# Side-chain replacements in a minibinder against HicA

The target was the bacterial protein HicA: MNKRHHKTLSDVYARPVSGSIKWGDIEALFIALGAEVHEREGSRIAVLLKGQKKIFHRPHPRPTTDKGAVNSIRVWLDSLGIRP

The starting minibinder was: SIEAFYESRLASYQQRMDAMELELEEAEDGRSRREILRALARIFSDFRNLARRYANRLASNPDLAEERESFEGMVAHYQDILDEADEELEKLER

Backbone model:
Amino acid sequence: MNKRHHKTLSDVYARPVSGSIKWGDIEALFIALGAEVHEREGSRIAVLLKGQKKIFHRPHPRPTTDKGAVNSIRVWLDSLGIRP
Amino acid sequence: SIEAFYESRLASYQQRMDAMELELEEAEDGRSRREILRALARIFSDFRNLARRYANRLASNPDLAEERESFEGMVAHYQDILDEADEELEKLER
């Protein structure tokens, strides 16, 4: 993971929950962690990481990740032992 | 505090949505997919409405404009997802 990925991971863990994280940075972090990202119908994507699958909706038209998704990502990464 | 209350409600709705999205991903037949999508649409609508209420609660406080905009972004996001669900349901009903 590079410096930008580490910043995104730290931002995902920030309190209070951040509303300004770009979804592109989230996807880049997932890829750097070894995830597979698969397109689904509409805005849905499936992310496979460490033997688990999660479904997300890419934000549209704004590039920022909604706070609900950020919170879900933090909880998921924590359950996988991935912390800043 | 309002932030703590919001975070608790957010976590609850997000957990339900996450579980239902996985059910939809794994559903193989159109009837099951329709039923799951209808349940998801109700959850999307509830979450959008929650976000709208918090944005409205913050509307009179200019010191919290960024927080308000974040909730408004959530309203738009869940509205887009709800529109997608409605379109998917129309396809499955034909």

All structures and binding outcomes here were predicted from computed models of the complex, not measured.

## Step 1: E21D+F47Y

The pair E21D+F47Y was predicted to destabilize the complex relative to the starting design, which remained the baseline. In binder helix 1, Asp21 kept the contacts of Glu21 with target Ile55 and His57 but lost the salt bridge to target Arg44, probably for lack of reach. Binder Arg33 also came near that like-charged arginine. Tyr47 in helix 2 only grazed HicA, as Phe47 had, although its effect was not isolated.

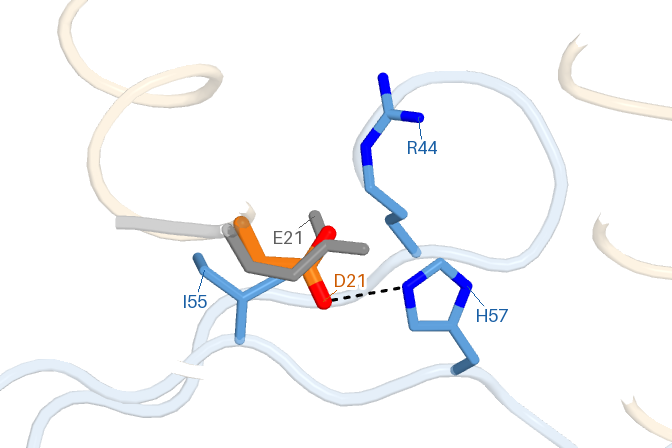
E21D is shown with the old side chain in gray, the new one in orange, and target Arg44, Ile55 and His57 in blue. These views use one predicted model apiece and draw its polar contacts as dashes; a bond that most other predictions lack is treated as absent in the text.

## Step 2: E67D

Predicted stability was essentially unchanged by E67D in helix 3, and the baseline stood. Either acid formed a salt bridge with target Lys67, suggesting that this flexible lysine could accommodate a shorter partner.

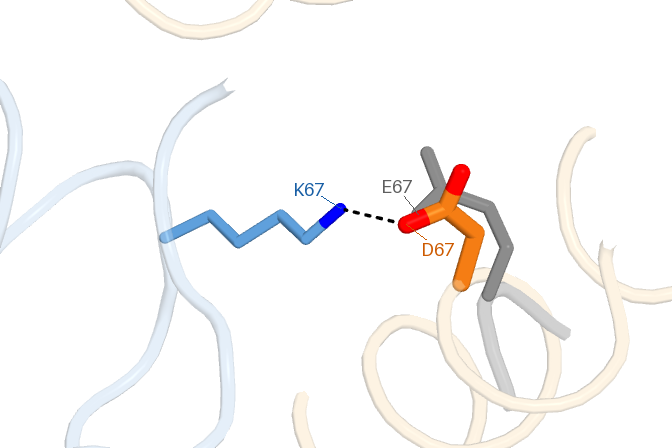
E67D is shown beside target Lys67.

## Step 3: D80Y

The helix 3 replacement D80Y was predicted to stabilize the complex and entered the baseline. Asp80 had only brushed target His60 and Pro61, whereas Tyr80 rested against His60. The broad aromatic ring probably covered this loop better, outweighing a lost contact between binder His77 and target Asp66.

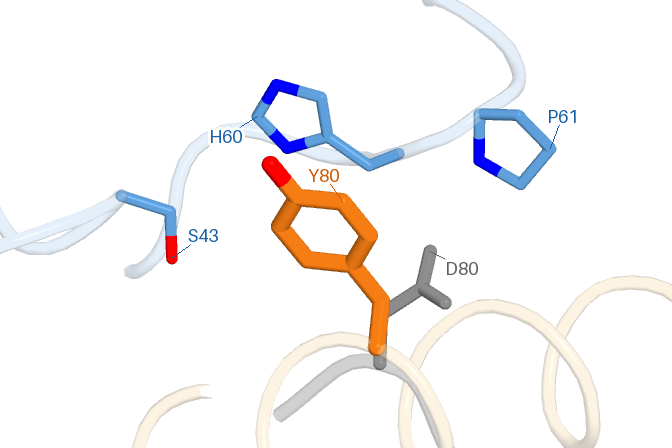
D80Y appears with target Ser43, His60 and Pro61.

## Step 4: G30A

G30A in helix 2 made no appreciable difference to predicted stability and was not kept. Alanine generally suits helices better than glycine, but neither residue made lasting contact with HicA.

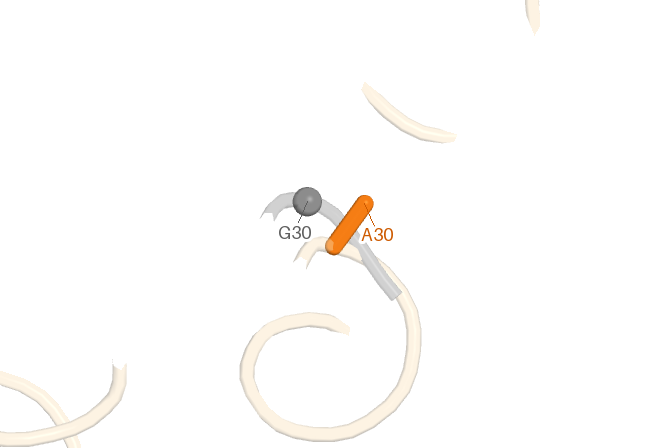
G30A is shown with no target residue near enough to draw.

## Step 5: D18E+F44N+E84D

Together, D18E+F44N+E84D were predicted to destabilize the complex and were discarded. In helix 3, Glu84 had lain against target Gly42 and Ser43, hydrogen bonding to the serine's side chain and backbone; the shorter Asp84 kept only the backbone bond. Glu18 in helix 1 preserved the hydrogen bond to target Ser72, while Asn44 in helix 2 lost a faint contact with target His57. A looser hold on the Ser43 loop was a plausible cause, though removing the bulky Phe44 may also have mattered.

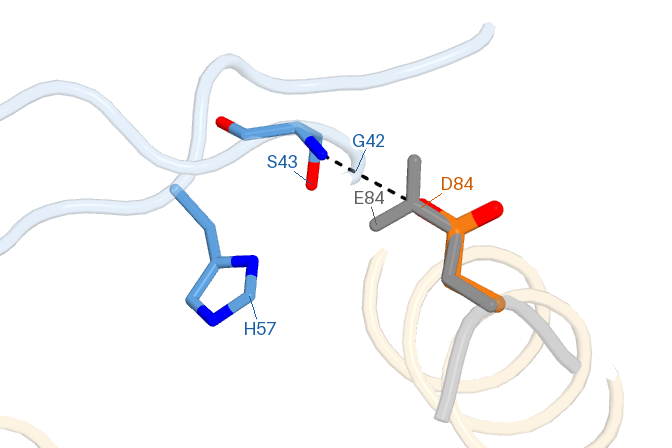
E84D appears with target Gly42, Ser43 and His57.

## Step 6: I81L+E88Y

With I81L+E88Y in helix 3, the complex was predicted to be about as stable as before, so neither was retained. Leu81 met target His57 as isoleucine had. Tyr88 lay against target Glu41, removing the like-charge pairing of Glu88 with that residue but also its salt bridge to target Arg44. These effects may have cancelled, and new contacts elsewhere, including a salt bridge from binder Asp18 to target Lys54, brought no net gain.

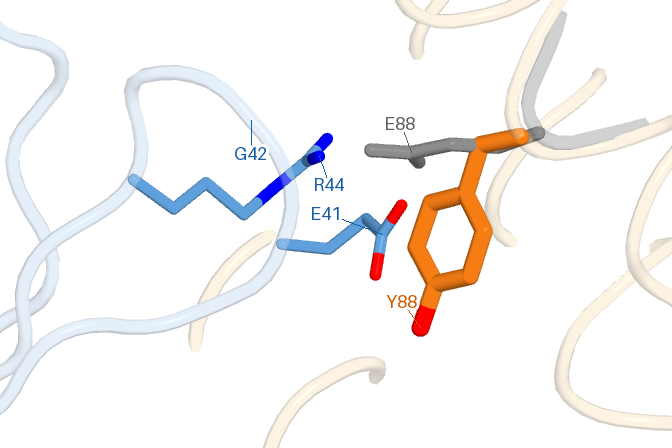
E88Y is shown with target Glu41, Gly42 and Arg44.

## Step 7: E3A

E3A, near the start of helix 1, was predicted to be neutral and was set aside. Alanine gave up only a marginal contact with target Pro16, which apparently contributed little.

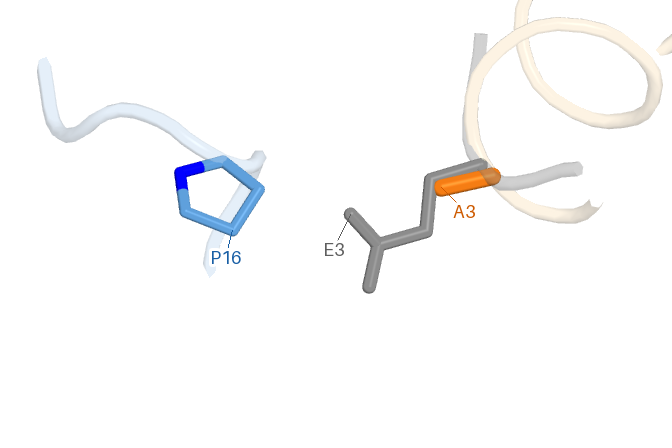
E3A is shown with target Pro16.

## Step 8: Q14E+E67L

The prediction for Q14E+E67L was a destabilized complex, leaving the baseline in place. In helix 1, Glu14 still sat against target Gly68 and Ser72, but it lost the hydrogen bond from Gln14 to the backbone of target Ala69 and brought negative charge near target Asp66. Unlike an amide, a carboxylate cannot donate a hydrogen bond. Binder Leu67, meanwhile, could not maintain the salt bridge to target Lys67. Either replacement could have been responsible.

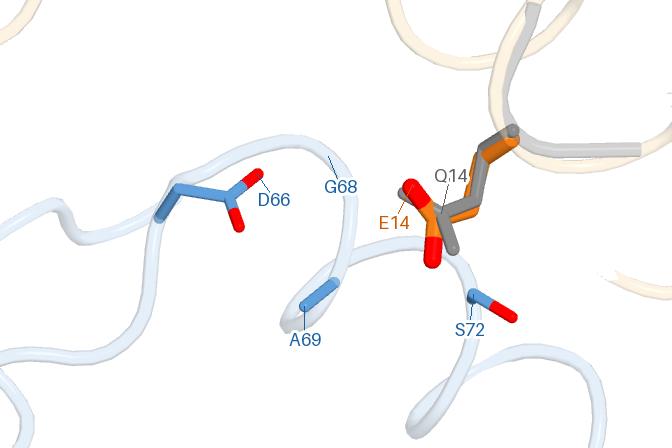
Q14E appears with target Asp66, Gly68, Ala69 and Ser72.

## Step 9: E26D

Shortening a helix 1 acid through E26D left predicted stability much the same, and Glu26 stayed. Its glancing contact with target Lys53 disappeared in the variant, while binder Leu22 settled against that lysine.

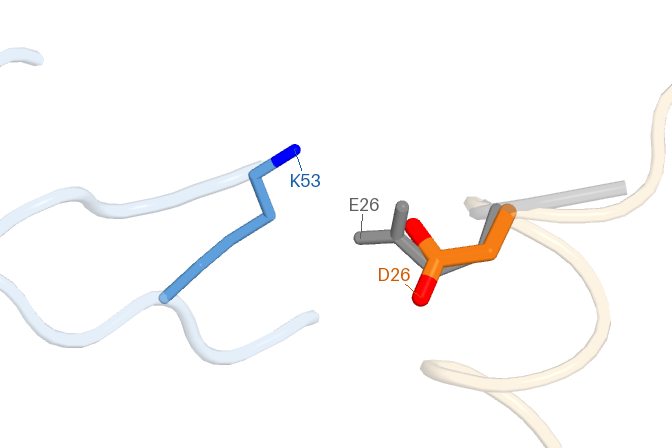
E26D is shown with target Lys53.

## Step 10: H77D+I81T

H77D+I81T in helix 3 was predicted to destabilize the complex greatly and was rejected. His77 had rested on target Pro59, and Ile81 on target His57. With smaller, polar residues there, the binder adopted a different pose: Asp77 met target Gly68, Ala69 and Ser72, while Thr81 hydrogen bonded to target Asp66 and the Gly68 backbone. The original pair probably helped seat the helix against the target's rings, a role the new hydrogen bonds did not fill.

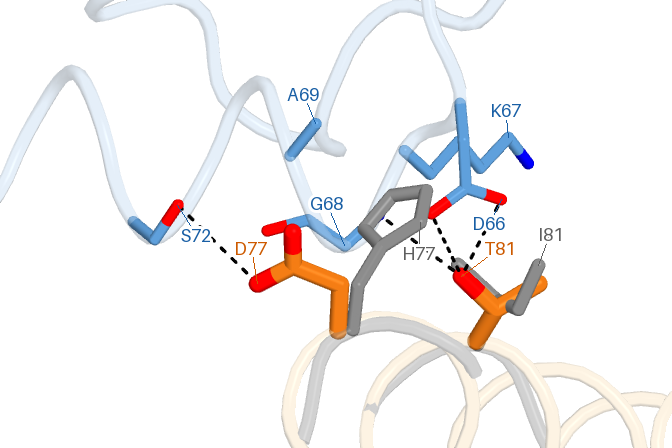
H77D+I81T is shown with the old binder laid onto the new pose, near target Asp66, Gly68, Ala69 and Ser72.

## Step 11: S70A+M74I

No clear change in stability was predicted for S70A+M74I in helix 3, and the pair was dropped. Ala70 lost a light contact with target Lys67, while Ile74 fitted more closely against target Asp66 than methionine had. The effects were presumably small or offsetting.

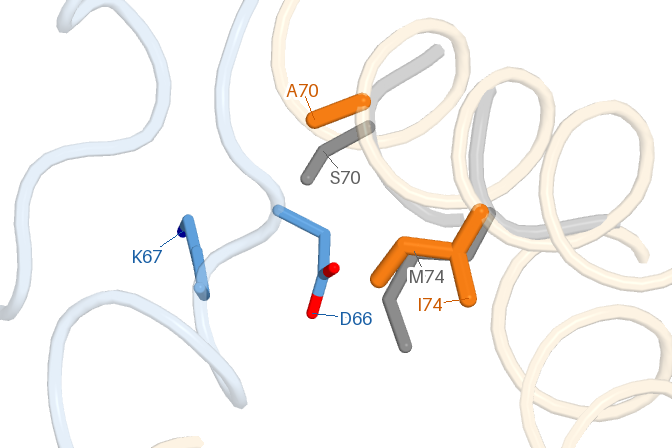
S70A+M74I appears with target Asp66 and Lys67.

## Step 12: E25D+E88I

The combination E25D+E88I was predicted to stabilize the complex and joined D80Y in the baseline. In helix 1, Asp25 kept the salt bridges to target Arg40 and Lys53 and the contact with target Ile55. It no longer lay along Lys53, but binder Leu22 and Glu26 now did, and binder Asp18 paired with target Lys54.

In helix 3, Ile88 rested against target Glu41, removing a like-charge pairing at the cost of the salt bridge to target Arg44. Relief of repulsion may have helped, but Tyr88 had made the same trade in step 6 without a net gain, so neither replacement could be credited alone.

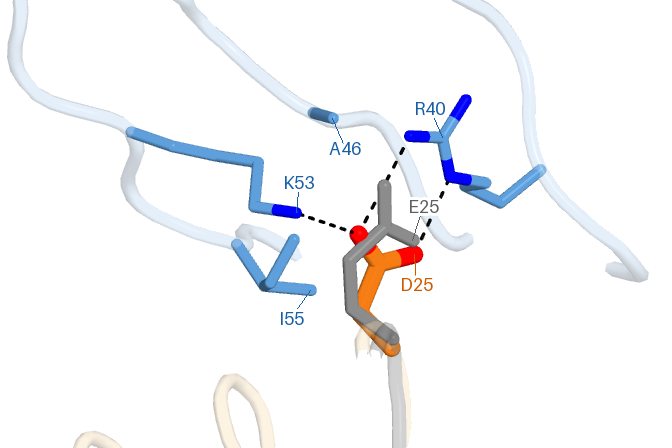
E25D is shown with target Arg40, Ala46, Lys53 and Ile55.

## Step 13: A85S

A85S in helix 3 had no evident effect on predicted stability and was not adopted. Neither side chain engaged HicA, and the loss of packing between binder Glu26 and target Lys53 appeared tolerable.

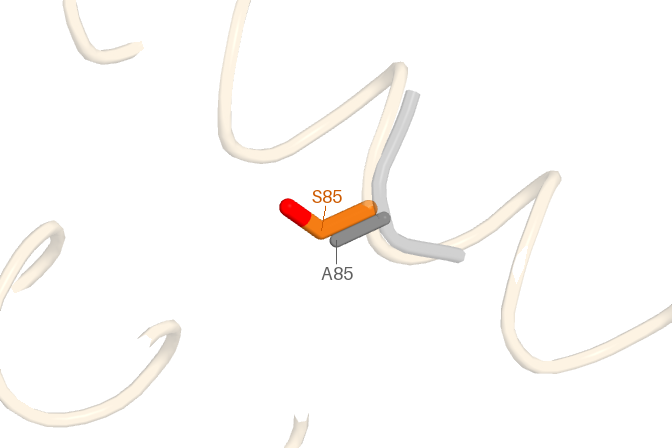
A85S is shown with no target residue close enough to include.

## Step 14: E7M+L22V+K91R

Together, E7M+L22V+K91R were predicted to stabilize the complex, giving a new baseline. In helix 1, Glu7 had only skimmed target Arg15 and Val17, whereas Met7 nestled against target Val17 and Lys67. Its flexible nonpolar chain plausibly suited the valine and the lysine's hydrocarbon stem. Binder Phe71 and Met74 also closed against Lys67.

Val22 preserved the helix 1 contact with target Lys53. In helix 3, Arg91 formed a salt bridge to target Glu41, where the baseline's Lys91 had made no lasting contact. The bridge from binder Asp18 to target Lys54 was lost. Met7 and Arg91 were both likely contributors, but their effects were not separated.

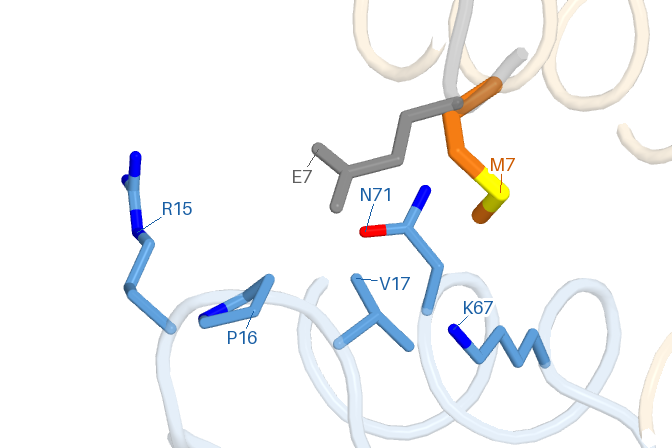
E7M appears with target Arg15, Pro16, Val17, Lys67 and Asn71.

## Step 15: E26D+F44Y+M74Q

A destabilized complex was predicted for E26D+F44Y+M74Q, so the baseline held. Met74 had lain against target Asp66 and Lys67; the polar Gln74 instead hydrogen bonded to the Lys67 backbone. Nearby, binder Phe71 lost its packing against Lys67, as did binder His77 against target His57 and Pro59. Asp26 kept only its salt bridge to target Lys53, and Tyr44 gained a hydrogen bond to target Arg44. Looser packing along helix 3 probably outweighed the contacts gained here and elsewhere.

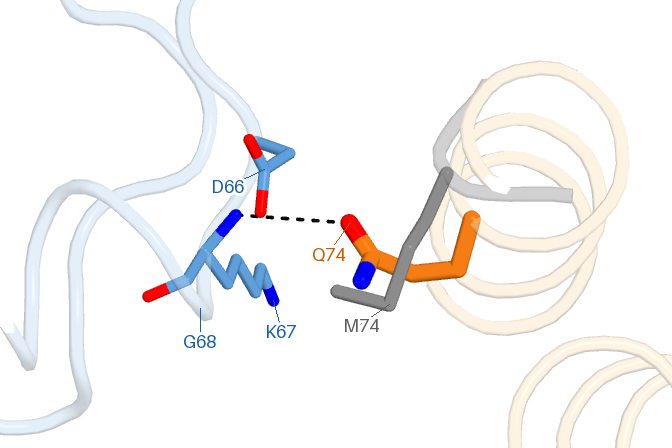
M74Q is shown with target Asp66, Lys67 and Gly68.

## Step 16: F44Y+R94Q

F44Y+R94Q left predicted stability about level with the baseline and was not kept. In helix 2, Tyr44 turned faint contacts with target Arg44 and His57 into hydrogen bonds, perhaps only repaying the cost of removing water from its hydroxyl. The binder's terminal residue 94 engaged HicA in neither form. This tolerance of Tyr44, with that of Asp26 on an earlier baseline, pointed to M74Q as the likeliest liability in step 15.

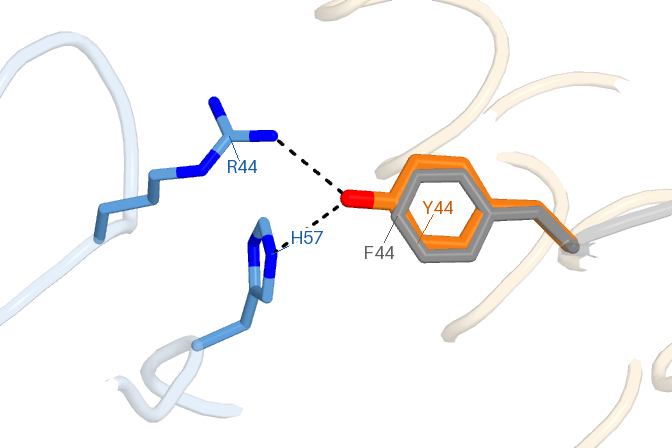
F44Y appears with target Arg44 and His57.

## The design carrying E7M+L22V+E25D+D80Y+E88I+K91R

The best design combined steps 3, 12 and 14 and was predicted to form a far more stable complex than the starting design, with a confidently modeled interface.

Its sequence was: SIEAFYMSRLASYQQRMDAMEVELDEAEDGRSRREILRALARIFSDFRNLARRYANRLASNPDLAEERESFEGMVAHYQYILDEADEILERLER

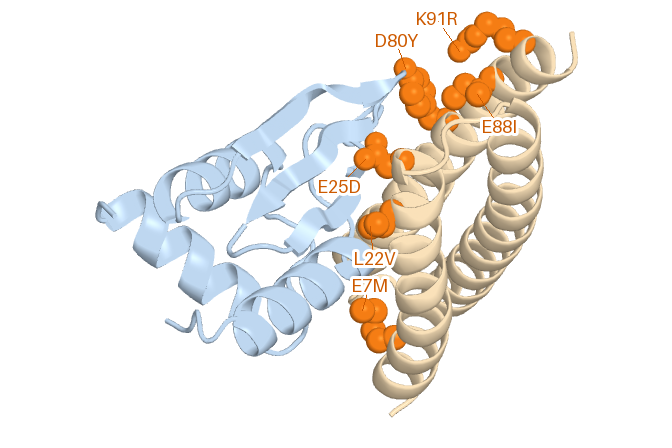
The whole final complex shows HicA in pale blue, the binder in pale orange and the side chains that differ from the start as orange spheres.

## What the predictions favored against HicA

Along binder helix 1, the predictions favored a nonpolar Met7 against target Val17 and Lys67, a neutral Gln14 beside target Gly68, and a hydrogen-bonding Asp18 at target Ser72. Acids faced the target's basic strands, with the longer Glu21 reaching Arg44 and the shorter Asp25 sufficing for Arg40 and Lys53.

Along helix 3, they favored either acid at position 67 and nonpolar Phe71 and Met74 around target Lys67. Binder His77, the aromatic Tyr80 and an aliphatic residue at 81 covered the target from His57 to His60. Binder Glu84 held target Ser43, while an uncharged Ile88 and a positive Arg91 faced target Glu41. Of the retained replacements, only D80Y was tested alone.

The predictions disfavored combinations that shortened the binder's acids at 21 or 84, added an acid at 14 while removing the one at 67, or made 74 polar. Above all, they argued against placing small polar residues at both 77 and 81.